Designing an antibody Fv against a DUF559 domain

The surface covered here, on a DUF559 domain-containing protein from Robiginitomaculaceae, spans two helices, an arginine-bearing loop, a short stretch of strand and the C-terminal tail. All structures and binding effects described below are computed, and none has been measured.

Target: MDRQTKIKLAGKLRRTQSNAEAIFWREVRGRLLAGFKFRRQVPIDKYIADFVCESIKLIVELDGHQHADAEKADMARTDVLKSKGYHVIRFWNHEVYDNLDGVIAEVLRVLEVASNREI

Starting heavy and light chains: VH: QVQLVQSGAEVKETGESLNISCKVSGNSSIYKDVSWVRQMPGNGLEWMGRIIPAISKTNYRPSFQGHVTISADKSTSTAYLQWRSLKASDTAMYYCARPGPASDDPDDDRDDVIIWGQGTMVTVSS VL: EIVMTQSPLTLPVTPGAPASISCRSSQSLEDEDGINYLDWYLQKPGQSPQLLIYLASNRASGVPDRFSGSGSGTDFTLKISRVEAEDVGVYYCMQTLGYLDFGQGTRLEIK

The predicted pose of the binder on its target:
Amino acid sequence: MDRQTKIKLAGKLRRTQSNAEAIFWREVRGRLLAGFKFRRQVPIDKYIADFVCESIKLIVELDGHQHADAEKADMARTDVLKSKGYHVIRFWNHEVYDNLDGVIAEVLRVLEVASNREI
Amino acid sequence: QVQLVQSGAEVKETGESLNISCKVSGNSSIYKDVSWVRQMPGNGLEWMGRIIPAISKTNYRPSFQGHVTISADKSTSTAYLQWRSLKASDTAMYYCARPGPASDDPDDDRDDVIIWGQGTMVTVSS
Amino acid sequence: EIVMTQSPLTLPVTPGAPASISCRSSQSLEDEDGINYLDWYLQKPGQSPQLLIYLASNRASGVPDRFSGSGSGTDFTLKISRVEAEDVGVYYCMQTLGYLDFGQGTRLEIK
Repeated sequence: MDRQTKIKLAGKLRRTQSNAEAIFWREVRGRLLAGFKFRRQVPIDKYIADFVCESIKLIVELDGHQHADAEKADMARTDVLKSKGYHVIRFWNHEVYDNLDGVIAEVLRVLEVASNREI
Repeated sequence: QVQLVQSGAEVKETGESLNISCKVSGNSSIYKDVSWVRQMPGNGLEWMGRIIPAISKTNYRPSFQGHVTISADKSTSTAYLQWRSLKASDTAMYYCARPGPASDDPDDDRDDVIIWGQGTMVTVSS
Repeated sequence: EIVMTQSPLTLPVTPGAPASISCRSSQSLEDEDGINYLDWYLQKPGQSPQLLIYLASNRASGVPDRFSGSGSGTDFTLKISRVEAEDVGVYYCMQTLGYLDFGQGTRLEIK
């Protein structure tokens, strides 16, 4: 596989993973999810969090199945983020594709509990 | 495209009950707010309350608390505004309103806008 | 509840002339990213409110470029560079930061 083919394939893989992120983002952007402000691709310590609701210190991470060898790194990442006061919840990319309503309902449940807010 | 289709006009008498509906078609996400807005004859627009259908959570403007009930049926993507006993002062146009995308392009990051139903005229005679 | 105050409440305009409508909020509509949660609507008789401007300055699809919105924080303005007969109706500002709240409306009339 030549270098240009590798570059094209990596670009395709990144675009595929970002589709789940794009789907999730369209549901939470602009305070659409019960008025909570989400940001995406947020630097926290040495990591970049997928989605953050800073007012309640919630992080939402979307993970691909092809990252099976990253399980230990995910635990270390979560531990660092928790040490900074964040609550971290994770969904597989396929859950966003197959059960977006369930993903968003769980995020809403966590938002309601963490905010002590009338929802 | 997201569309909000409301039930037809109603002519009622004081003391009767009423249930009007707002069906969301197209992208019918059940976790986005559905608001009800009242417009009394010759007057401006007035937010009454909202529901988040996914969790059945309601919030009302205090002046409407106890006077109306907002509910939703997730399986039909329909929100409802209900009165147990209508008053003549309930004569008004009622709109539902809900966030929806400004663009269908998944790469477009711009925020959603508020999408409105066509309105339901309610006339209450004494 | 965020109190929204429009002025003027009635705006007679000669055809072809510019028009300007002010909207003030009782608290800032600007979030920590500088986004202003203020929309402008036109309601023609017998119709639903029609979106003109969203997030203070973005023109909605299909809205003529003679309409523009500006402002931030608590002070917002809708401008029509050249009023046409089809622009007659009631203009509302609406905040979307927390629930919905509306200005009283500005009735634009041709004189």

Numbering runs sequentially along each chain rather than by an antibody scheme. Binder residues are marked heavy or light, and H1 to H3 and L1 to L3 are their CDR loops. Each mutant is made from, and compared with, the working design, the best so far. At first that is the starting Fv, whose position on the target is uncertain, so its residues have no assignable contacts.

1. What happens on changing heavy aspartate 109 to asparagine (H3) and light leucine 97 to lysine (L3)? Prediction: The rank is essentially unchanged, and the working design stays. Heavy Asn109 finds no lasting partner, while light Lys97 lies against target Arg31, where like charges may offset any benefit of contact.

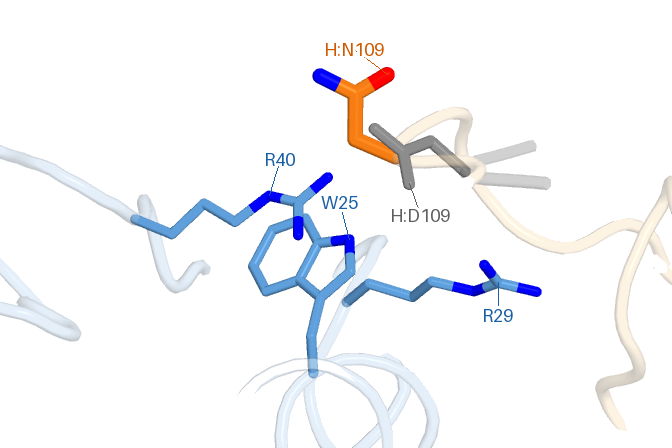
Heavy aspartate 109 to asparagine near target Trp25, Arg29 and Arg40, with the old side chain gray, the new orange and the target blue. Dashes in these pictures mark polar contacts in a single prediction; the text goes by what most predictions agree on, which may be fewer bonds.

2. What follows from heavy isoleucine 30 to methionine (H1), heavy serine 103 to valine (H3) and light aspartate 31 to alanine (L1)? Prediction: The mutant ranks lower and is dropped. Its placement is also uncertain, so contacts offer no explanation.

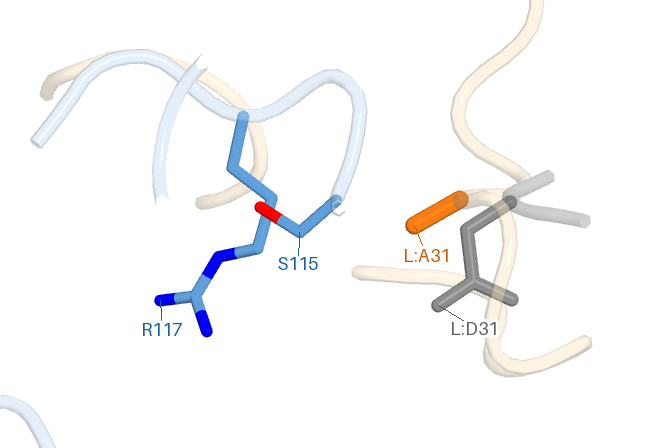
Light aspartate 31 to alanine near target Ser115 and Arg117, with the earlier binder superposed on the mutant's pose.

3. How does the Fv respond to heavy lysine 57 to leucine (H2), with heavy arginine 110 to serine and heavy aspartate 112 to glutamate (both H3)? Prediction: The set is expected to hurt and is discarded. Two positive charges disappear, but no reliable binding mode emerges to show whether that matters.

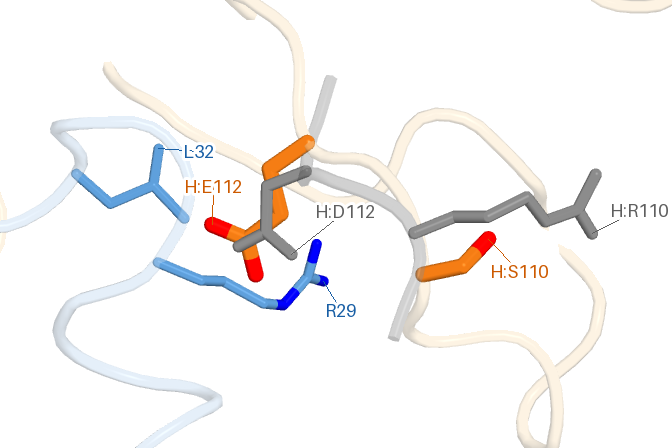
Heavy aspartate 112 to glutamate and heavy arginine 110 to serine, near target Arg29 and Leu32.

4. What about heavy isoleucine 55 to leucine (H2) with light aspartate 31 to phenylalanine (L1)? Prediction: This is expected to be a weaker binder and is not kept. The added hydrophobic surface yields no definite placement, and the cause is unclear.

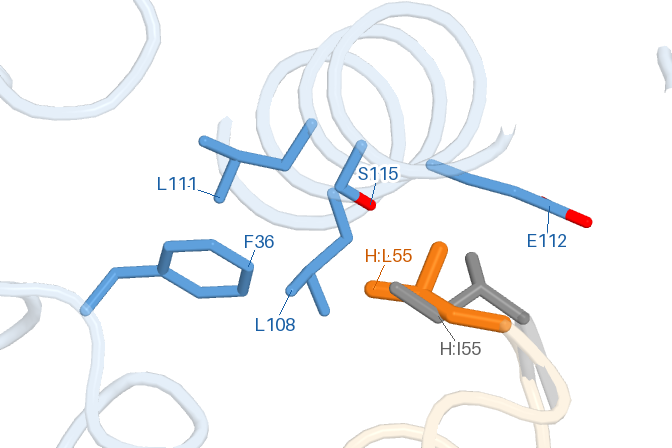
Heavy isoleucine 55 to leucine near target Phe36, Leu108, Leu111, Glu112 and Ser115, with the earlier binder superposed on the mutant's pose.

5. What comes of heavy aspartate 109 to arginine (H3) and light tyrosine 37 to leucine (L1)? Prediction: A predicted loss leaves the starting Fv in place. An extra positive charge might suit this arginine-rich surface poorly, but there are no trustworthy contacts to check.

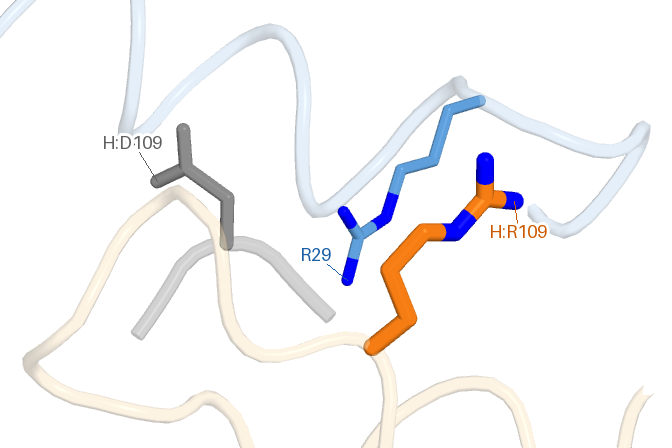
Heavy aspartate 109 to arginine near target Arg29, with the earlier binder superposed on the mutant's pose.

6. What is the effect of heavy lysine 32 to tyrosine (H1) and heavy proline 101 to leucine (H3)? Prediction: The mutant ranks far higher and becomes the working design. It has a defined pose, with heavy Tyr32 hydrogen-bonding to the side chain and backbone of target Glu27 and resting on target Leu32 and Leu33. Heavy Leu101 meets target Arg29 and Leu32. Covering these leucines plausibly anchors the Fv, and removing proline may also free H3, but the two substitutions cannot be credited separately.

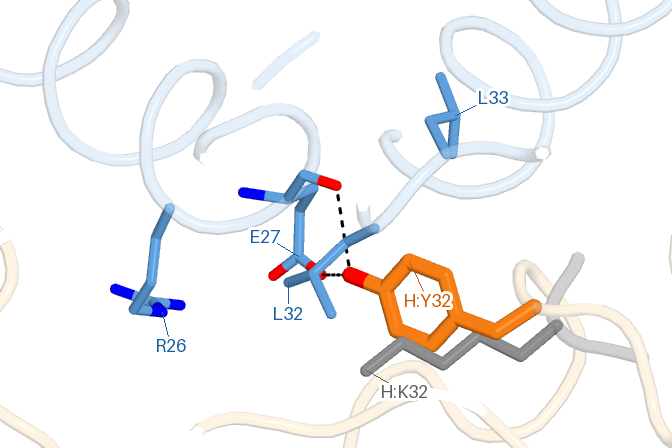
Heavy lysine 32 to tyrosine near target Arg26, Glu27, Leu32 and Leu33.

7. Heavy Pro99 (H3) rests on target Leu32, heavy Asp112 contacts target Gly30 and Arg31, and the backbone of light Leu97 hydrogen-bonds to that arginine. What happens with heavy proline 99 to serine, heavy aspartate 112 to threonine and light leucine 97 to aspartate? Prediction: A large predicted loss rules the mutant out. Its pose becomes uncertain, even though an acid might seem a good partner for target Arg31. Disturbing three contacts with one target loop may be too much.

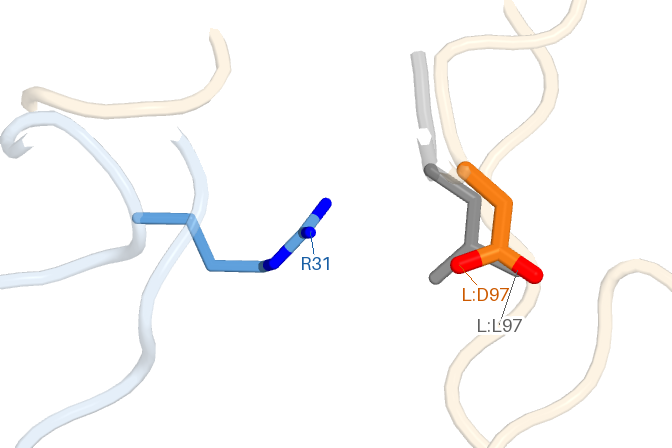
Light leucine 97 to aspartate near target Arg31, with the mutant superposed on the earlier design's pose.

8. Heavy Tyr31 (H1) nestles among target Glu27, Leu100, Asp101 and Ile104, hydrogen-bonding to the aspartate. How does heavy tyrosine 31 to serine fare alongside heavy proline 99 to glycine, at the contact with target Leu32? Prediction: It ranks far lower and is dropped. The Fv sits differently, with heavy Ser31 just grazing target Asn19 and Ile23, and heavy Gly99 grazing target Arg26. The small replacements probably cannot fill the space the two rings occupied.

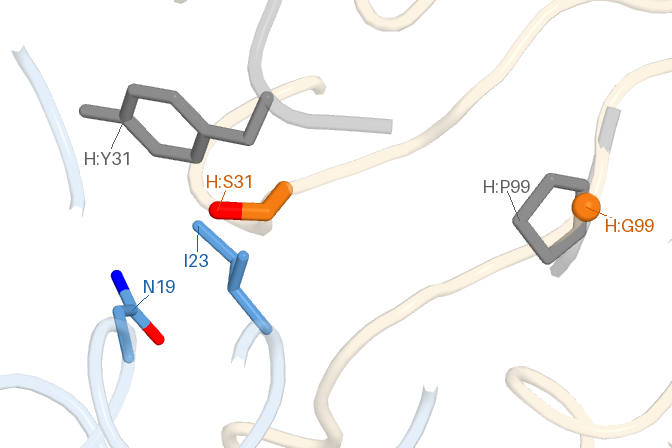
Heavy tyrosine 31 to serine and heavy proline 99 to glycine near target Asn19 and Ile23, with the earlier binder superposed on the mutant's pose.

9. Heavy Ile52 (H2) lies against target Leu108 and Glu112, and the backbone of heavy Asp108 (H3) hydrogen-bonds to target Arg29. What results from heavy isoleucine 52 to leucine and heavy aspartate 108 to glutamate? Prediction: The pair is predicted to weaken binding greatly and is rejected. No dependable pose remains. Both substitutions preserve chemistry, so shape may be critical at one site or both.

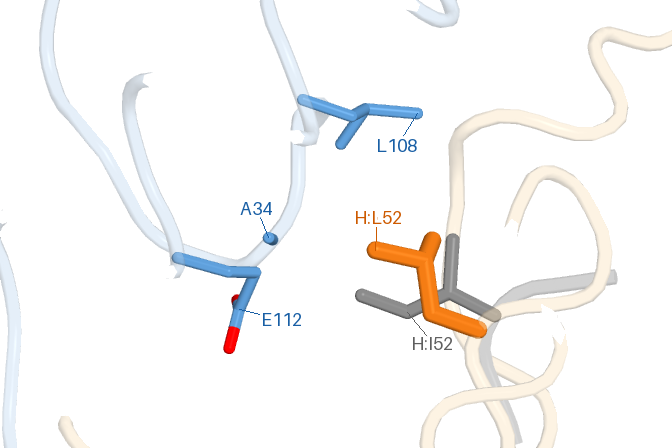
Heavy isoleucine 52 to leucine near target Ala34, Leu108 and Glu112, with the mutant superposed on the earlier design's pose.

10. What about heavy isoleucine 52 to lysine, beside target Leu108 and Glu112, with light leucine 97 to asparagine, beside target Arg31? Prediction: The mutant is expected to be a much weaker binder and is discarded. Its placement is unresolved. Lysine could in principle pair with the glutamate, but losing two hydrophobic side chains may cost more.

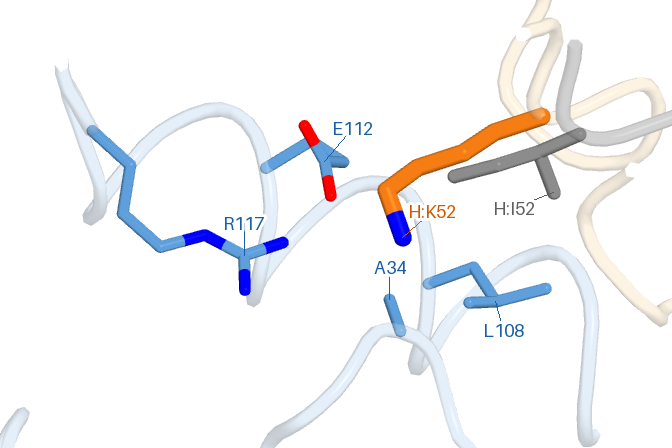
Heavy isoleucine 52 to lysine near target Ala34, Leu108, Glu112 and Arg117, with the mutant superposed on the earlier design's pose.

11. Heavy Ile30 brushes target Asp101, heavy Tyr32 engages target Glu27, Leu32 and Leu33, and heavy Ala54 (H2) skims target Ala105, Leu108 and Arg109. What follows from heavy isoleucine 30 to threonine, tyrosine 32 to histidine and alanine 54 to tyrosine? Prediction: The set ranks lower and is not kept. Heavy Thr30 has no stable contact, and heavy His32 keeps the bonds to target Glu27 but loses target Leu33. Heavy Tyr54 meets target Ala105, while heavy Ile52 and Ile55 lose contacts along that helix, suggesting that the ring props H2 away.

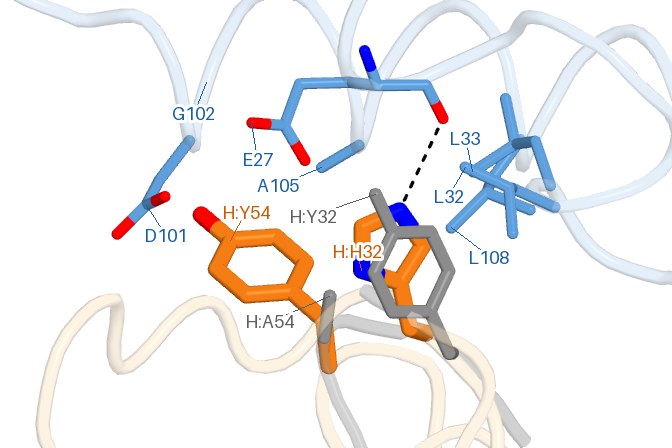
Heavy tyrosine 32 to histidine and heavy alanine 54 to tyrosine, near target Glu27, Leu32, Leu33, Asp101, Ala105 and Leu108.

12. Heavy Arg110 has no regular partner, light Tyr37 leans on target Arg31, and light Tyr99 (L3) touches target Ile119. What do heavy arginine 110 to aspartate, light tyrosine 37 to aspartate and light tyrosine 99 to aspartate do? Prediction: They are expected to hurt, so the working design stands. The new acids make faint contact at most. The Fv shifts, gaining some hydrogen bonds but losing the heavy Arg50 salt bridge to target Glu112 and the heavy Ile52 contact with target Leu108. Negative charge apparently does not make up for the lost aromatic packing.

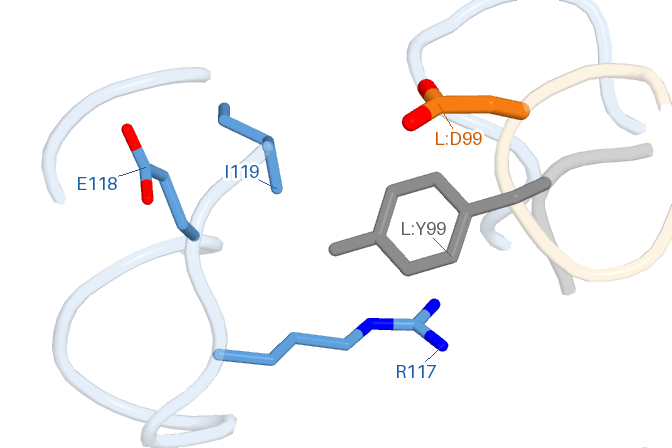
Light tyrosine 99 to aspartate near target Arg117, Glu118 and Ile119.

13. Heavy Arg110 is still unpartnered, heavy Asp112 hydrogen-bonds to the backbone of target Arg31, and light Tyr37 lies against that arginine. How do heavy arginine 110 to glycine, heavy aspartate 112 to glutamine and light tyrosine 37 to phenylalanine fare? Prediction: The result is a predicted gain, and all three are carried forward. Heavy Gln112 bonds to the backbone of both target Gly30 and Arg31, light Phe37 keeps the ring contact, and heavy Gly110 grazes target Gly30. H3 exchanges some bonds, with heavy Asp108 gaining a salt bridge to target Arg29 as heavy Asp107 loses one to target Arg40. Shedding an idle positive charge and lengthening a polar side chain may together improve the fit.

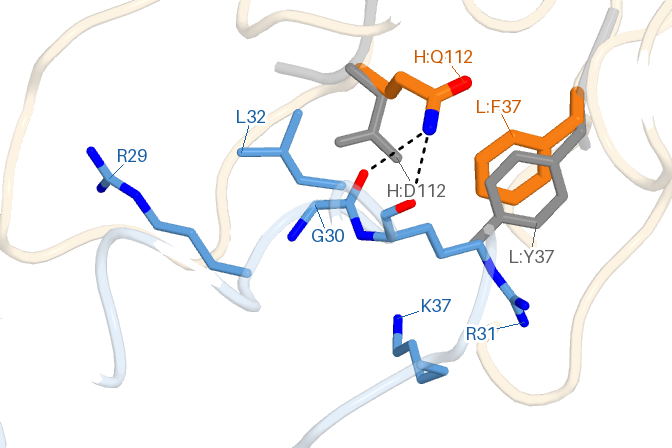
Heavy aspartate 112 to glutamine and light tyrosine 37 to phenylalanine, near target Arg29, Gly30, Arg31, Leu32 and Lys37.

14. Heavy Asp33 (H1) only brushes target Ala34, while heavy Ala54 skims target Ala105 and Leu108 and heavy Ile55 sits against both. What happens with heavy aspartate 33 to tryptophan, alanine 54 to leucine and isoleucine 55 to valine? Prediction: The trio is predicted to strengthen binding and joins the working design. Heavy Trp33 covers target Ala34, heavy Leu54 reaches target Asp101, Ile104 and Ala105, and heavy Val55 keeps its predecessor's contacts. Heavy Lys57 gains a salt bridge to target Glu112, though some packing with target Ile119 and Arg31 disappears. Fuller coverage of nonpolar surface is the likely reason, with each substitution's share unknown.

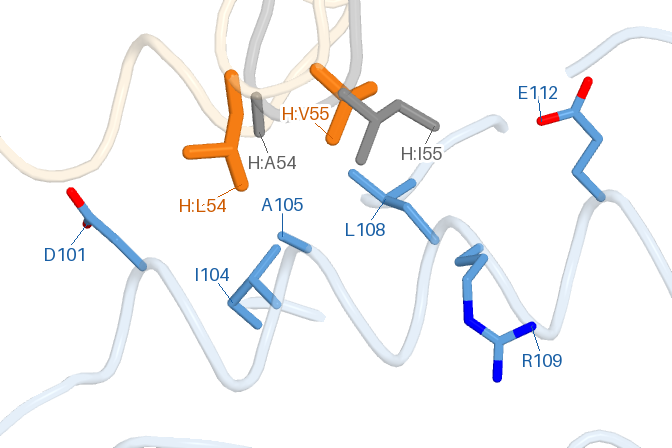
Heavy isoleucine 55 to valine and heavy alanine 54 to leucine, near target Asp101, Ile104, Ala105, Leu108, Arg109 and Glu112.

15. Heavy Tyr31 bridges the two target helices, heavy Ile52 rests on target Leu108, and light Ile35 (L1) just reaches target Lys37. What comes of heavy tyrosine 31 to asparagine, heavy isoleucine 52 to tyrosine and light isoleucine 35 to glutamine? Prediction: The mutant ranks far lower and is set aside. Heavy Asn31 hydrogen-bonds to target Glu27 but gives up target Leu100, Asp101 and Ile104. Heavy Tyr52 touches target Ala34 and Leu108, from which heavy Val55 withdraws, and light Gln35 remains marginal. An emptied site and a crowded one may both contribute.

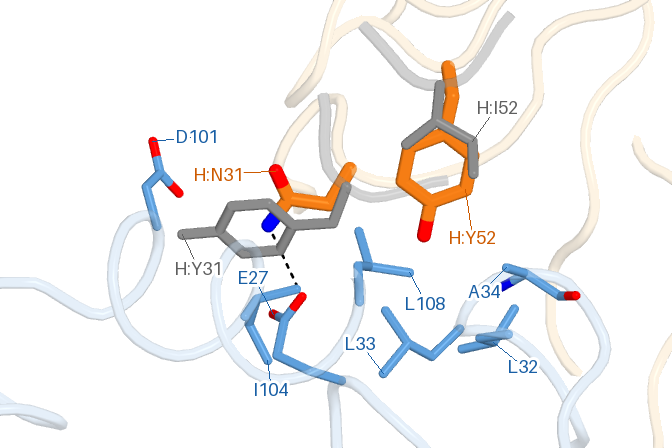
Heavy tyrosine 31 to asparagine and heavy isoleucine 52 to tyrosine, near target Glu27, Leu32, Leu33, Ala34, Asp101, Ile104 and Leu108.

16. Heavy Tyr32 contacts target Glu27, Leu32 and Leu33, and heavy Gln112 bonds to the target loop's backbone. What is the effect of heavy tyrosine 32 to lysine and heavy glutamine 112 to tyrosine? Prediction: The two designs rank about level, and the working design is retained. Heavy Lys32 forms a salt bridge with target Glu27 and still touches target Leu32, while heavy Tyr112 trades hydrogen bonds for packing against target Arg31. Gains and losses seem to cancel. Since lysine is tolerated here, heavy Leu101 may have mattered considerably in mutant 6.

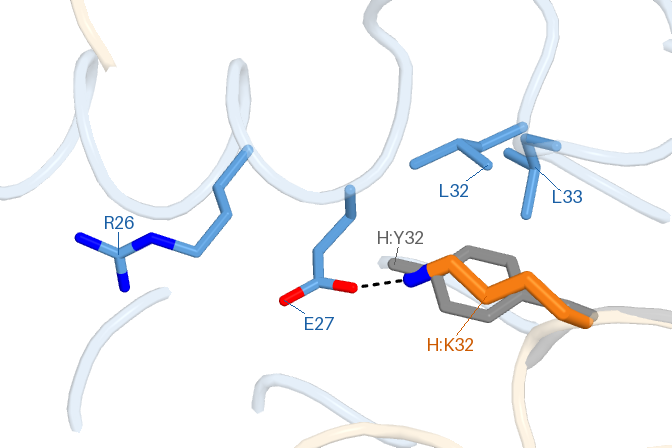
Heavy tyrosine 32 to lysine near target Arg26, Glu27, Leu32 and Leu33.

The best design is mutant 14, which also carries the substitutions of mutants 6 and 13. It ranks far above the start and has a confidently predicted interface.

Final heavy and light chains: VH: QVQLVQSGAEVKETGESLNISCKVSGNSSIYYWVSWVRQMPGNGLEWMGRIIPLVSKTNYRPSFQGHVTISADKSTSTAYLQWRSLKASDTAMYYCARPGLASDDPDDDGDQVIIWGQGTMVTVSS VL: EIVMTQSPLTLPVTPGAPASISCRSSQSLEDEDGINFLDWYLQKPGQSPQLLIYLASNRASGVPDRFSGSGSGTDFTLKISRVEAEDVGVYYCMQTLGYLDFGQGTRLEIK

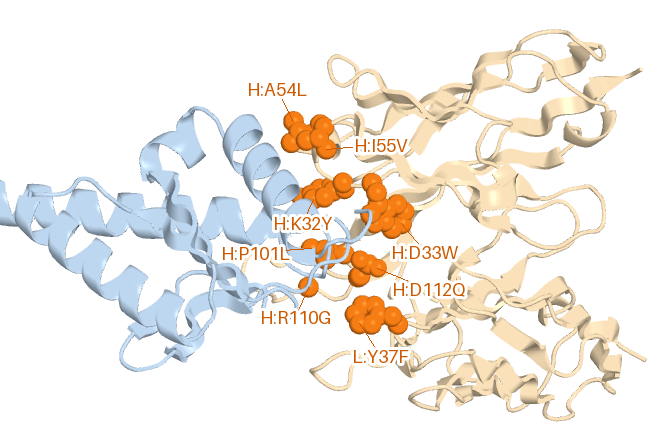
The whole final complex, with the target pale blue, the binder pale orange and side chains that differ from the start as orange spheres.

The predictions favor close hydrophobic coverage of the target, though every substitution was tried in company. Heavy Tyr31 lies between the helices and hydrogen-bonds to target Asp101. Heavy Pro99 and Leu101 cover target Leu32, heavy Trp33 covers target Ala34, and aliphatic heavy Ile52, Leu54 and Val55 line the helix bearing target Ala105 and Leu108. Heavy position 32 appears to need a side chain that both bonds to target Glu27 and reaches target Leu32, as tyrosine and lysine do.

Around this core, the predictions favor well-placed polar partners. Heavy Asp109 pairs with target Arg40, heavy Lys57 with target Glu112, and light Asp31, Glu32 and Asp33 with the patch of target Arg31, Lys37 and Arg39. The H3 backbone bonds to target Trp25, Arg29 and Arg40, while heavy Gln112 and light Phe37 hold the loop at target Arg31. The predictions argue against shrinking heavy Tyr31, replacing heavy Pro99 or Ile52, placing tyrosine at heavy position 54, or trading light-chain packing residues for acids merely because arginines are near.